# Mutating a minibinder against a Schleiferiaceae carboxypeptidase regulatory-like domain

The target was a carboxypeptidase regulatory-like domain-containing protein from Schleiferiaceae, possibly just one domain of it.

Target sequence: MAKAFSKAIFFISTLLIISCSPDNNPYKVTFRVTLPDGRPVQNAFIYLYTPVDNSLIDGYITTNQIGEATFSYDHKAIVEYEVGKGWYKRCDVVELQRGNIFVDVTIYPEGDPRRGCK

Starting binder: NQEENEKLMKAFKEAIEEEGKKDKSPKALRKVLKKFLKDHGFPGDPDAPKKAKPPKNPEKDLDKSDKQTQGYELVKILDRLSRRILAQ

Predicted starting complex, target first:
Amino acid sequence: MAKAFSKAIFFISTLLIISCSPDNNPYKVTFRVTLPDGRPVQNAFIYLYTPVDNSLIDGYITTNQIGEATFSYDHKAIVEYEVGKGWYKRCDVVELQRGNIFVDVTIYPEGDPRRGCK
Amino acid sequence: NQEENEKLMKAFKEAIEEEGKKDKSPKALRKVLKKFLKDHGFPGDPDAPKKAKPPKNPEKDLDKSDKQTQGYELVKILDRLSRRILAQ
Repeated sequence: MAKAFSKAIFFISTLLIISCSPDNNPYKVTFRVTLPDGRPVQNAFIYLYTPVDNSLIDGYITTNQIGEATFSYDHKAIVEYEVGKGWYKRCDVVELQRGNIFVDVTIYPEGDPRRGCK
Repeated sequence: NQEENEKLMKAFKEAIEEEGKKDKSPKALRKVLKKFLKDHGFPGDPDAPKKAKPPKNPEKDLDKSDKQTQGYELVKILDRLSRRILAQ
């Protein structure tokens, strides 16, 4: 019984070393979504997609309690995004770069030309 | 969570591609979308009327946004994605 316990500790230590892996998605964008008056928007949706025929990126994320959400990807890309909640939206484009790019996004009500949506 | 959403989007893409081998019609794809939403517990109906009138004070509705409203936006996104997949 005592000898079996020592072998279990050794296997656990070995597994921890093997499970160390690099960040496979080093291209990150962090959105901060706000209303026109600057208030953060929790649970806003963010849809990221490529404008070309081949759909390489189709991300769907939502903002947390401080209006933030992060998308991670494995290479540089130019992506379009649609951010919204309720009747408010914003559409624009961003280039994913290595590291964490911060993008402030204001969402606007229907009829506002600053939405940028078609 | 991005990883969970990516698994969901992958499952949807696979369902659309499988049906597209047999029937690429909008009606068939709409059936796949409806089944997918039901199987994954999403509220929302892709056949619901497209236009509700925007409220006079749209900020009021932001605090009252519910799963029904969020599900409706997801339905729109999945519908758009299905059309892109089959255009390739």

All structures and binding outcomes here were predicted by computation, and none was measured at the bench.

## 1. L62M+R80F

L62M+R80F underperformed the starting design in silico. Binder loop residue L62 had rested against target L35, K85 and Y88, while R80, on binder helix 3, had formed a salt bridge with target E82. Phenylalanine cannot supply that charge, and methionine is more flexible than leucine. Either could have hurt, but the mutant could not be placed reliably on the target. The start remained the working design.

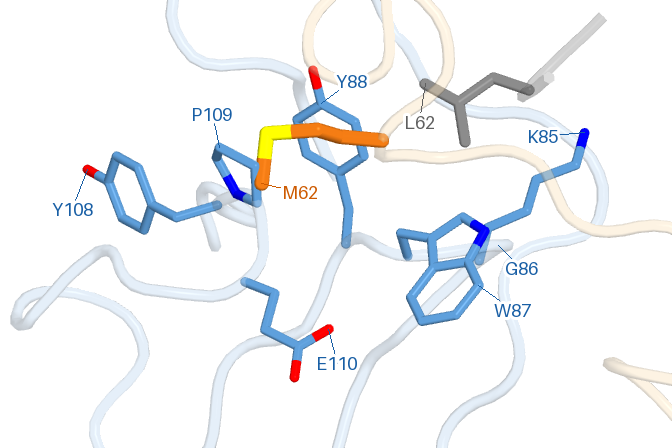
L62M overlaid on the earlier pose near target K85, W87 and Y88, with the old side chain gray, the new one orange and target residues blue. Dashes in these pictures mark polar contacts in a single prediction; the text goes by what most predictions agree on, which may be fewer bonds.

## 2. A52G+P58K

Predicted affinity fell with A52G+P58K, and both were dropped. In the binder loop, A52 had leaned on target W87 and P58 on target Y88. No dependable complex emerged for the mutant. Adding a glycine and removing a proline both tend to loosen a backbone, so the loop may have held its shape less well against those rings.

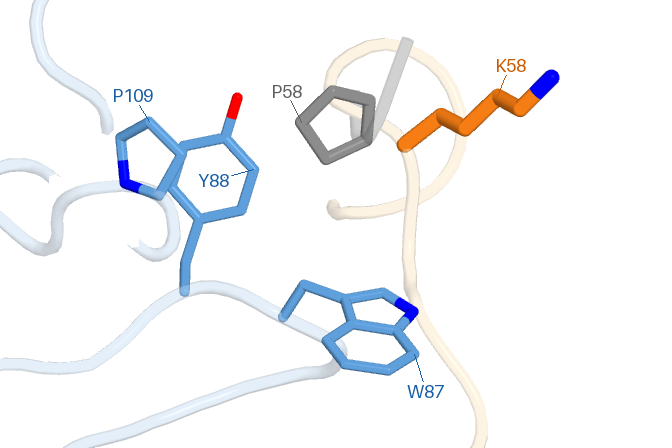
P58K superimposed on the earlier pose, beside target W87, Y88 and P109.

## 3. I77L

I77L left predicted affinity about where it was and was not kept. On binder helix 3, isoleucine had touched target F45, Y47 and Y60, whereas leucine reached only the tyrosines. Binder K13 also lost its salt bridge to target D58, while binder R84 gained a hydrogen bond to the backbone of target S55. The position seemed to accept either aliphatic shape.

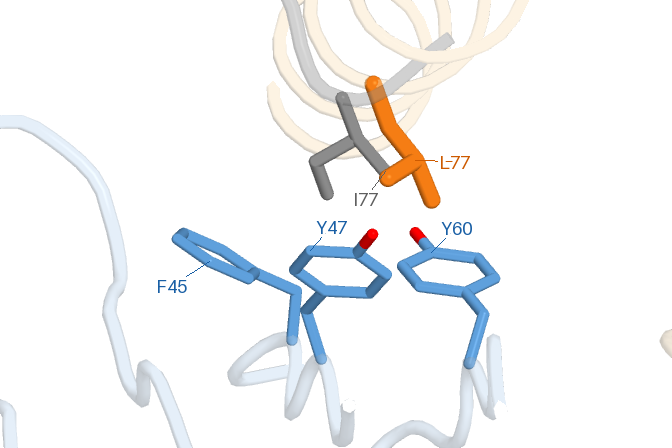
I77L with target F45, Y47 and Y60.

## 4. L81H+Q88N

The L81H+Q88N mutant underperformed in silico and was set aside. Binder L81 had only grazed target Y47 and D58, and the binder's terminal Q88 had lain against target D53, hydrogen bonding to its backbone. A shorter asparagine might miss that bond, and histidine is more polar than leucine, but the mutant's placement was too uncertain to check either idea.

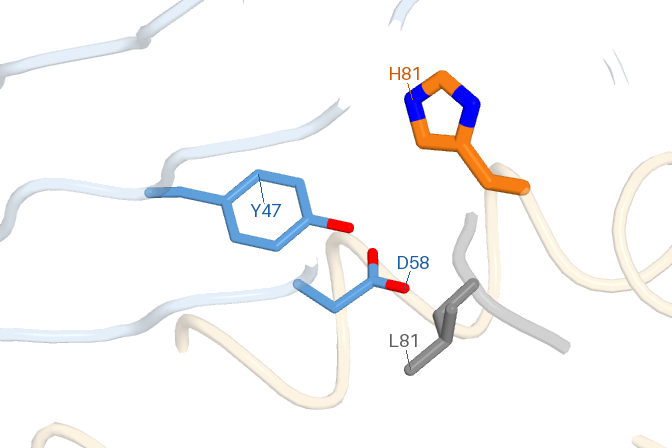
L81H laid over the earlier pose, next to target Y47 and D58.

## 5. D61N+L62T+E73F

D61N+L62T+E73F came out about level with the working design in silico, so nothing was carried forward. Binder E73 had touched target F45 and paired with target K89, but also sat near the like charge of target E82. In a shifted pose, F73 lay against target F45, Y47, E82 and G84.

Binder N61 picked up target K85, while T62 gave up leucine's contacts with target L35, K85 and Y88. A gain in one place may have masked a loss in another.

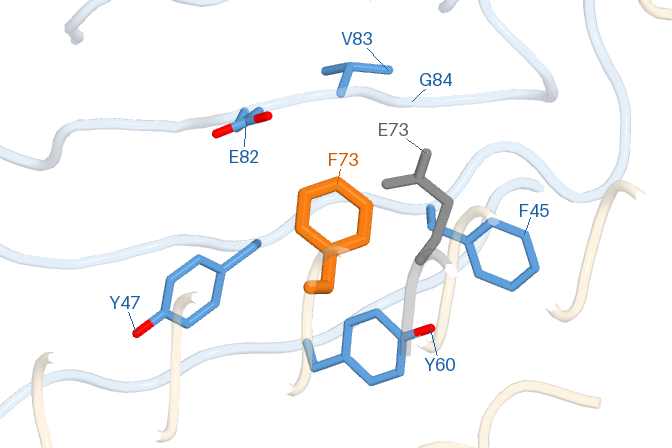
E73F among target F45, Y47, Y60 and E82, with the old binder overlaid on the new pose.

## 6. E73F

With E73F alone, predicted affinity rose sharply, and this mutant became the working design. The ring settled against target F45, Y47, Y60, E82 and G84. Covering this aromatic patch and removing the repulsion from target E82 probably outweighed the lost salt bridge to target K89.

The pose shifted too. Binder Q2 moved its hydrogen bond from the backbone of target S72 to that of T62, binder S65 bonded to the backbone of target G86, and binder P58 reached target P109. Comparison with mutant 5 implied that D61N+L62T had cancelled the benefit, plausibly through the loss of leucine's packing.

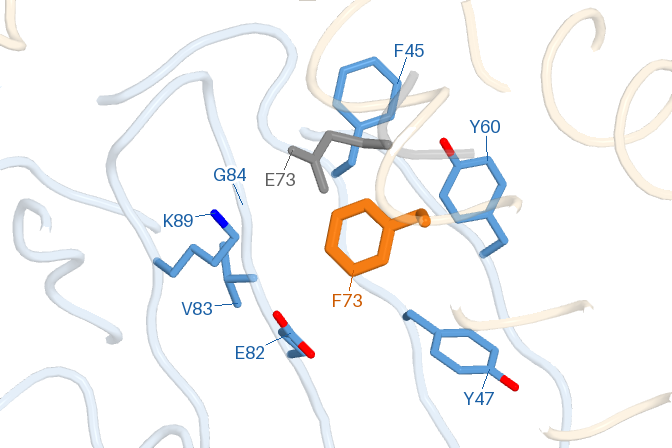
E73F with target F45, Y47, Y60, E82, G84 and K89.

## 7. A52L+T69S+R80D

A52L+T69S+R80D underperformed the new working design by a wide margin in silico and was discarded. Binder R80 had been lying against target Y47 and Y49, hydrogen bonding to Y47 and the target T50 backbone. Binder T69 had touched target F45 and G84 and bonded to the G86 backbone, while binder A52 only brushed target W87.

Aspartate lacks arginine's reach and reverses its charge, and serine lacks threonine's methyl group. With no trustworthy pose for the mutant, the blame could not be divided.

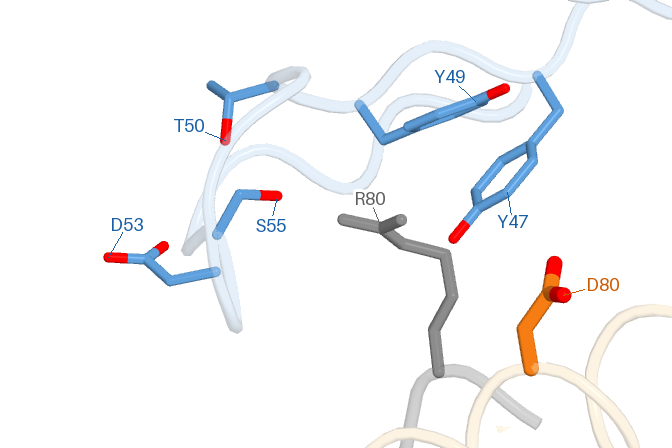
R80D placed on the earlier pose, near target Y47, Y49, T50 and D53.

## 8. E59P+G71F

Predicted affinity fell steeply for E59P+G71F, leaving the working design unchanged. Binder E59, though close to the acidic target D37, had formed a salt bridge with target R39 and touched target Y88. Proline kept neither contact. Binder position 71 made no lasting contact as glycine or phenylalanine, so any harm there was probably indirect.

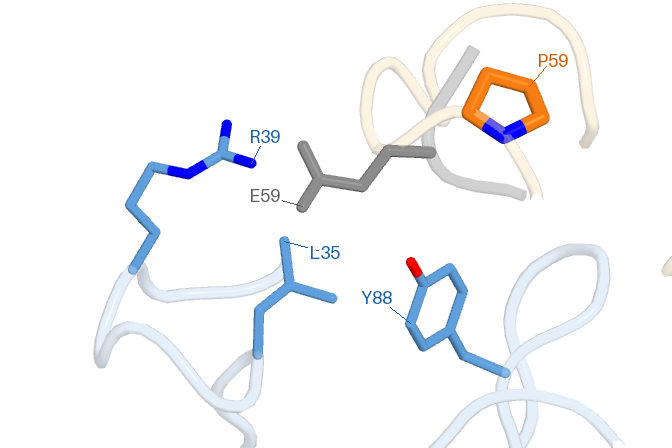
E59P with target L35, R39 and Y88.

## 9. Q2N+P55V

Q2N+P55V underperformed badly in silico and was rejected. On binder helix 1, Q2 had touched target I61 and hydrogen bonded to the backbone of target Y60 and T62. The shorter asparagine missed the Y60 bond. Binder V55 still met target W87, as proline had, but binder P54 came away from target W87 and E110, and binder P58 from target P109. Reduced reach, a reshaped loop or both could have been responsible.

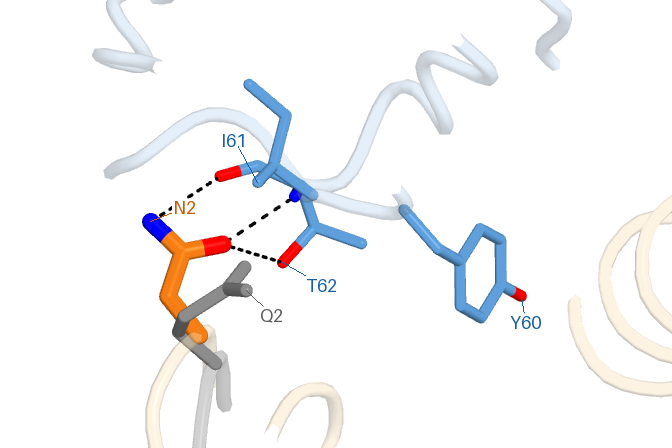
Q2N alongside target Y60, I61 and T62.

## 10. N5D+F73E

N5D+F73E brought a large fall in predicted affinity and went no further. Binder N5 had touched target Y60 and hydrogen bonded to target T62, and binder F73 had covered the aromatic patch. The mutant had no well-defined binding mode. Undoing E73F, which put an acid back at the position facing target E82, was the likely cause, although N5D may have added to it.

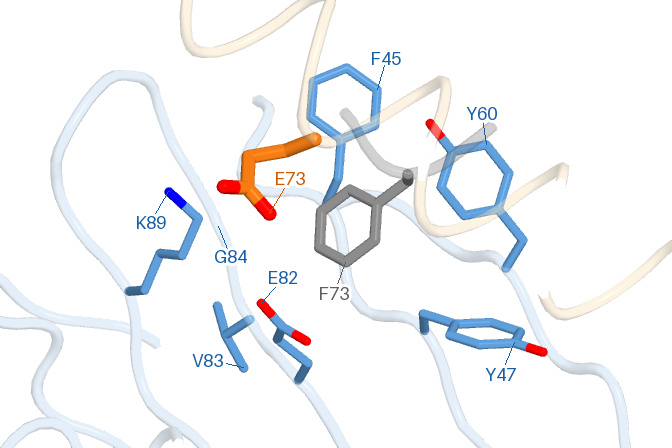
F73E overlaid on the earlier pose, among target F45, Y47, Y60 and E82.

## 11. Q2E+D66N

In silico, Q2E+D66N greatly underperformed the working design, which stayed in place. Glutamate cannot donate hydrogen bonds as glutamine's amide does, and binder E2 lost the bonds to the target backbone, merely skimming target T62. Binder N66 still touched target F45 and K85 but lacked aspartate's salt bridge to K85. Binder D63 took over that pairing, which made Q2E the more suggestive suspect, though it was not tested alone.

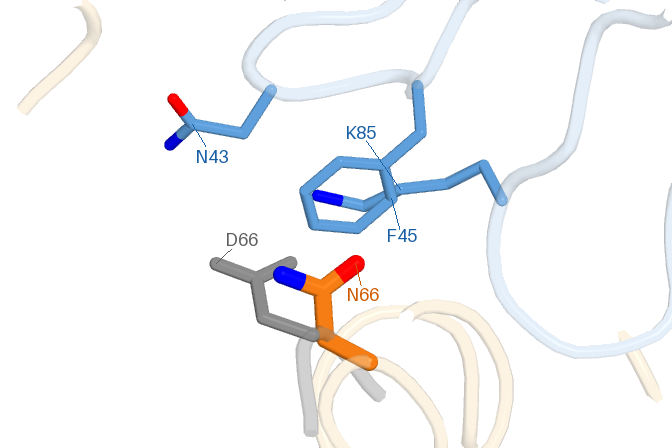
D66N with target N43, F45 and K85.

## 12. P26E

P26E made no appreciable difference to predicted affinity and was not adopted. Neither residue at this site on binder helix 2 engaged the target. Some contacts rearranged elsewhere, with target Y60 meeting binder K13 in place of binder N5 and F73, to no evident net effect.

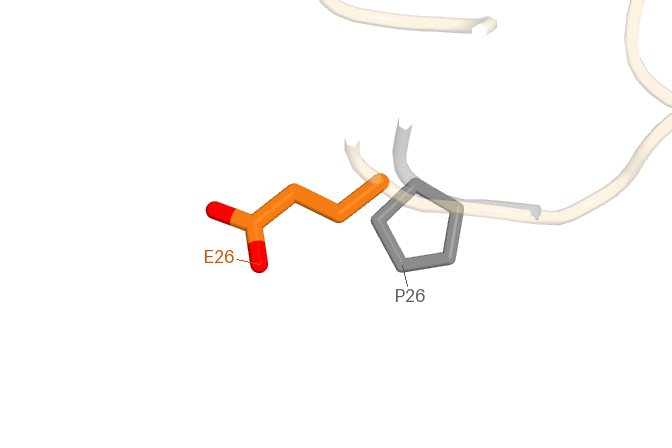
P26E, with no target residue near enough to draw.

## 13. P54L+E59F

Predicted affinity dropped far below the working design's with P54L+E59F, and neither was retained. Binder P54 had nestled against target W87 and E110, and binder E59 had paired with target R39. The mutant could not be positioned with confidence. As in mutant 8, that acid was removed alongside a second change, here the loss of a proline that may have stiffened the loop.

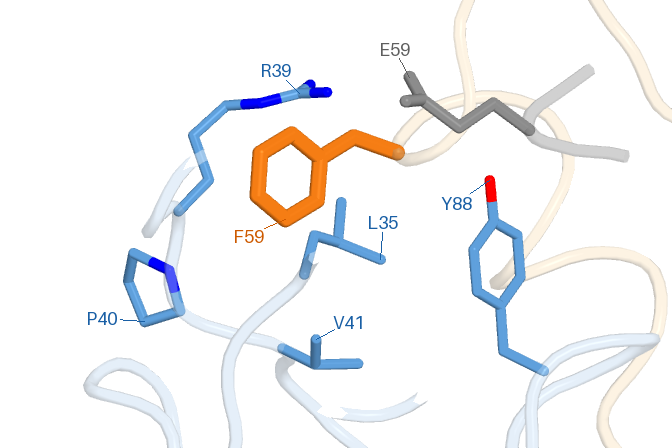
E59F superimposed on the earlier pose, near target L35, R39 and Y88.

## 14. K53Y

K53Y underperformed in silico and was left out. Lysine and tyrosine alike made only glancing contact with target W87 from the binder loop. Elsewhere, the salt bridge between binder K13 and target D58 disappeared, but the contacts at the mutated site did not explain the result.

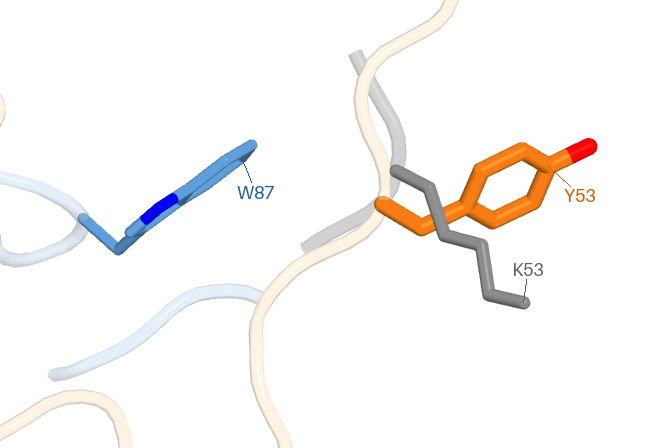
K53Y beside target W87.

## 15. E59S+Y72D

For E59S+Y72D, predicted affinity fell, and the working design stood. Binder S59 stayed against target Y88 but lost the salt bridge to target R39. On binder helix 3, Y72 had hydrogen bonded to target E82 and lain along E82 and K89, whereas aspartate held no stable contact. A short acid seemed poorly suited to a site facing target E82, though either mutation could account for the decline.

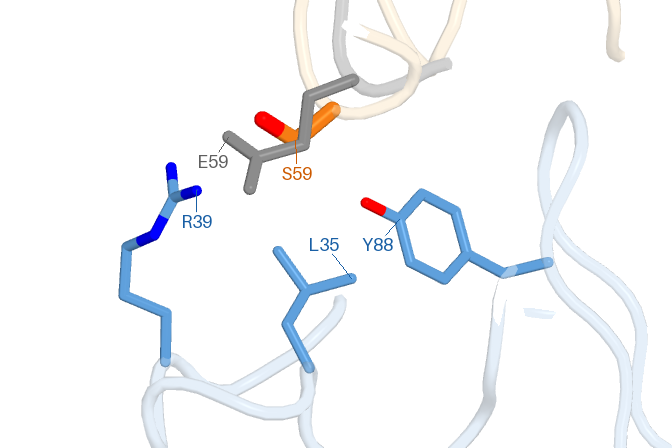
E59S with target L35, R39 and Y88.

## 16. P26E+K27E+L78Y

P26E+K27E+L78Y outperformed the working design in silico, and all three mutations joined E73F. Binder positions 26 and 27 on helix 2 and 78 on helix 3 had no persistent target contact before or after, so the interface offered no explanation. P26E alone had been neutral, which pointed to K27E, L78Y or the combination, perhaps acting through the binder's own fold or charge.

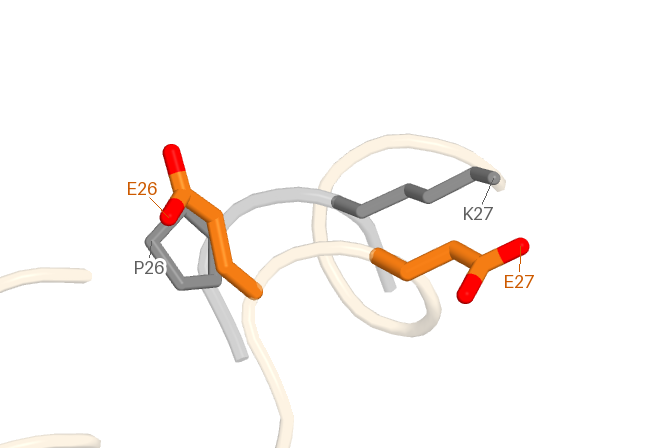
P26E and K27E, with no target residue close enough to show.

## 17. N5V+A52K

Predicted affinity rose with N5V+A52K, and both were kept. Binder N5 had been touching target T62, and valine held that contact while adding target F45. Binder K52 gave up alanine's faint contact with target W87. A small hydrophobic group against the F45 ring was the more visible explanation, but the two mutations were never separated.

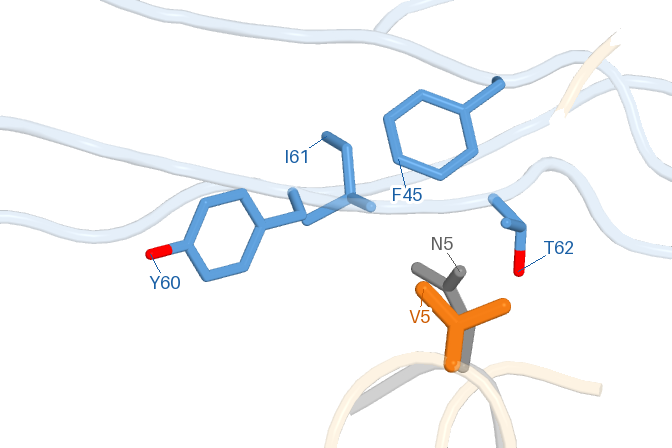
N5V with target F45, Y60, I61 and T62.

## The best design and what the target wants

The best design carried N5V+P26E+K27E+A52K+E73F+L78Y. It far outperformed the start in silico, with a confidently predicted interface.

Final sequence: NQEEVEKLMKAFKEAIEEEGKKDKSEEALRKVLKKFLKDHGFPGDPDAPKKKKPPKNPEKDLDKSDKQTQGYFLVKIYDRLSRRILAQ

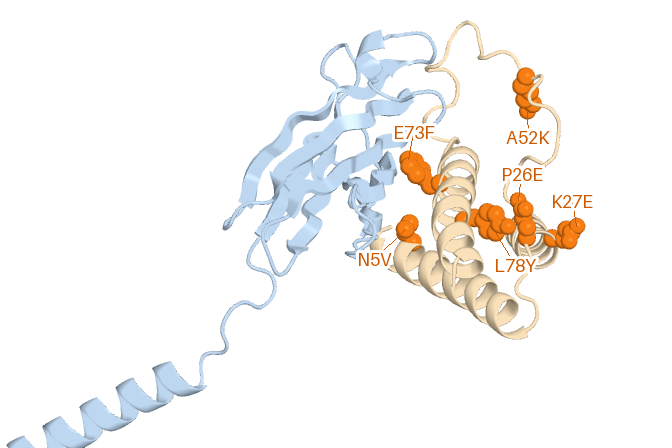
The final complex, with the target pale blue, the binder pale orange and side chains that differ from the start as orange spheres.

The predictions most clearly favored phenylalanine over glutamate at binder position 73, against target F45, Y47 and the E82 to G84 stretch. Around it, the best design had an aliphatic residue at 77, where isoleucine and leucine both served, and hydrophobic V5 and M9 reaching target F45 from helix 1.

The remaining preferences were less certain, since they came from combined mutations. In the binder loop, the predictions favored prolines at 54, 55 and 58 against target W87 and Y88, and leucine at 62 against target L35, K85 and Y88. Among polar binder positions, they favored glutamine at 2 for the target backbone at Y60 and T62, glutamate at 59 for target R39, tyrosine at 72 for target E82, and arginine at 80 across target Y47 and Y49. Binder D66 paired with target K85, and binder T69 bonded to the target G86 backbone, also persisted in the best design.

The changes to avoid, by these predictions, were acids on the face of helix 3 that meets target E82 and the aromatic patch, replacement of the loop prolines, and shortening of side chains that reach a hydrogen bond or salt bridge partner.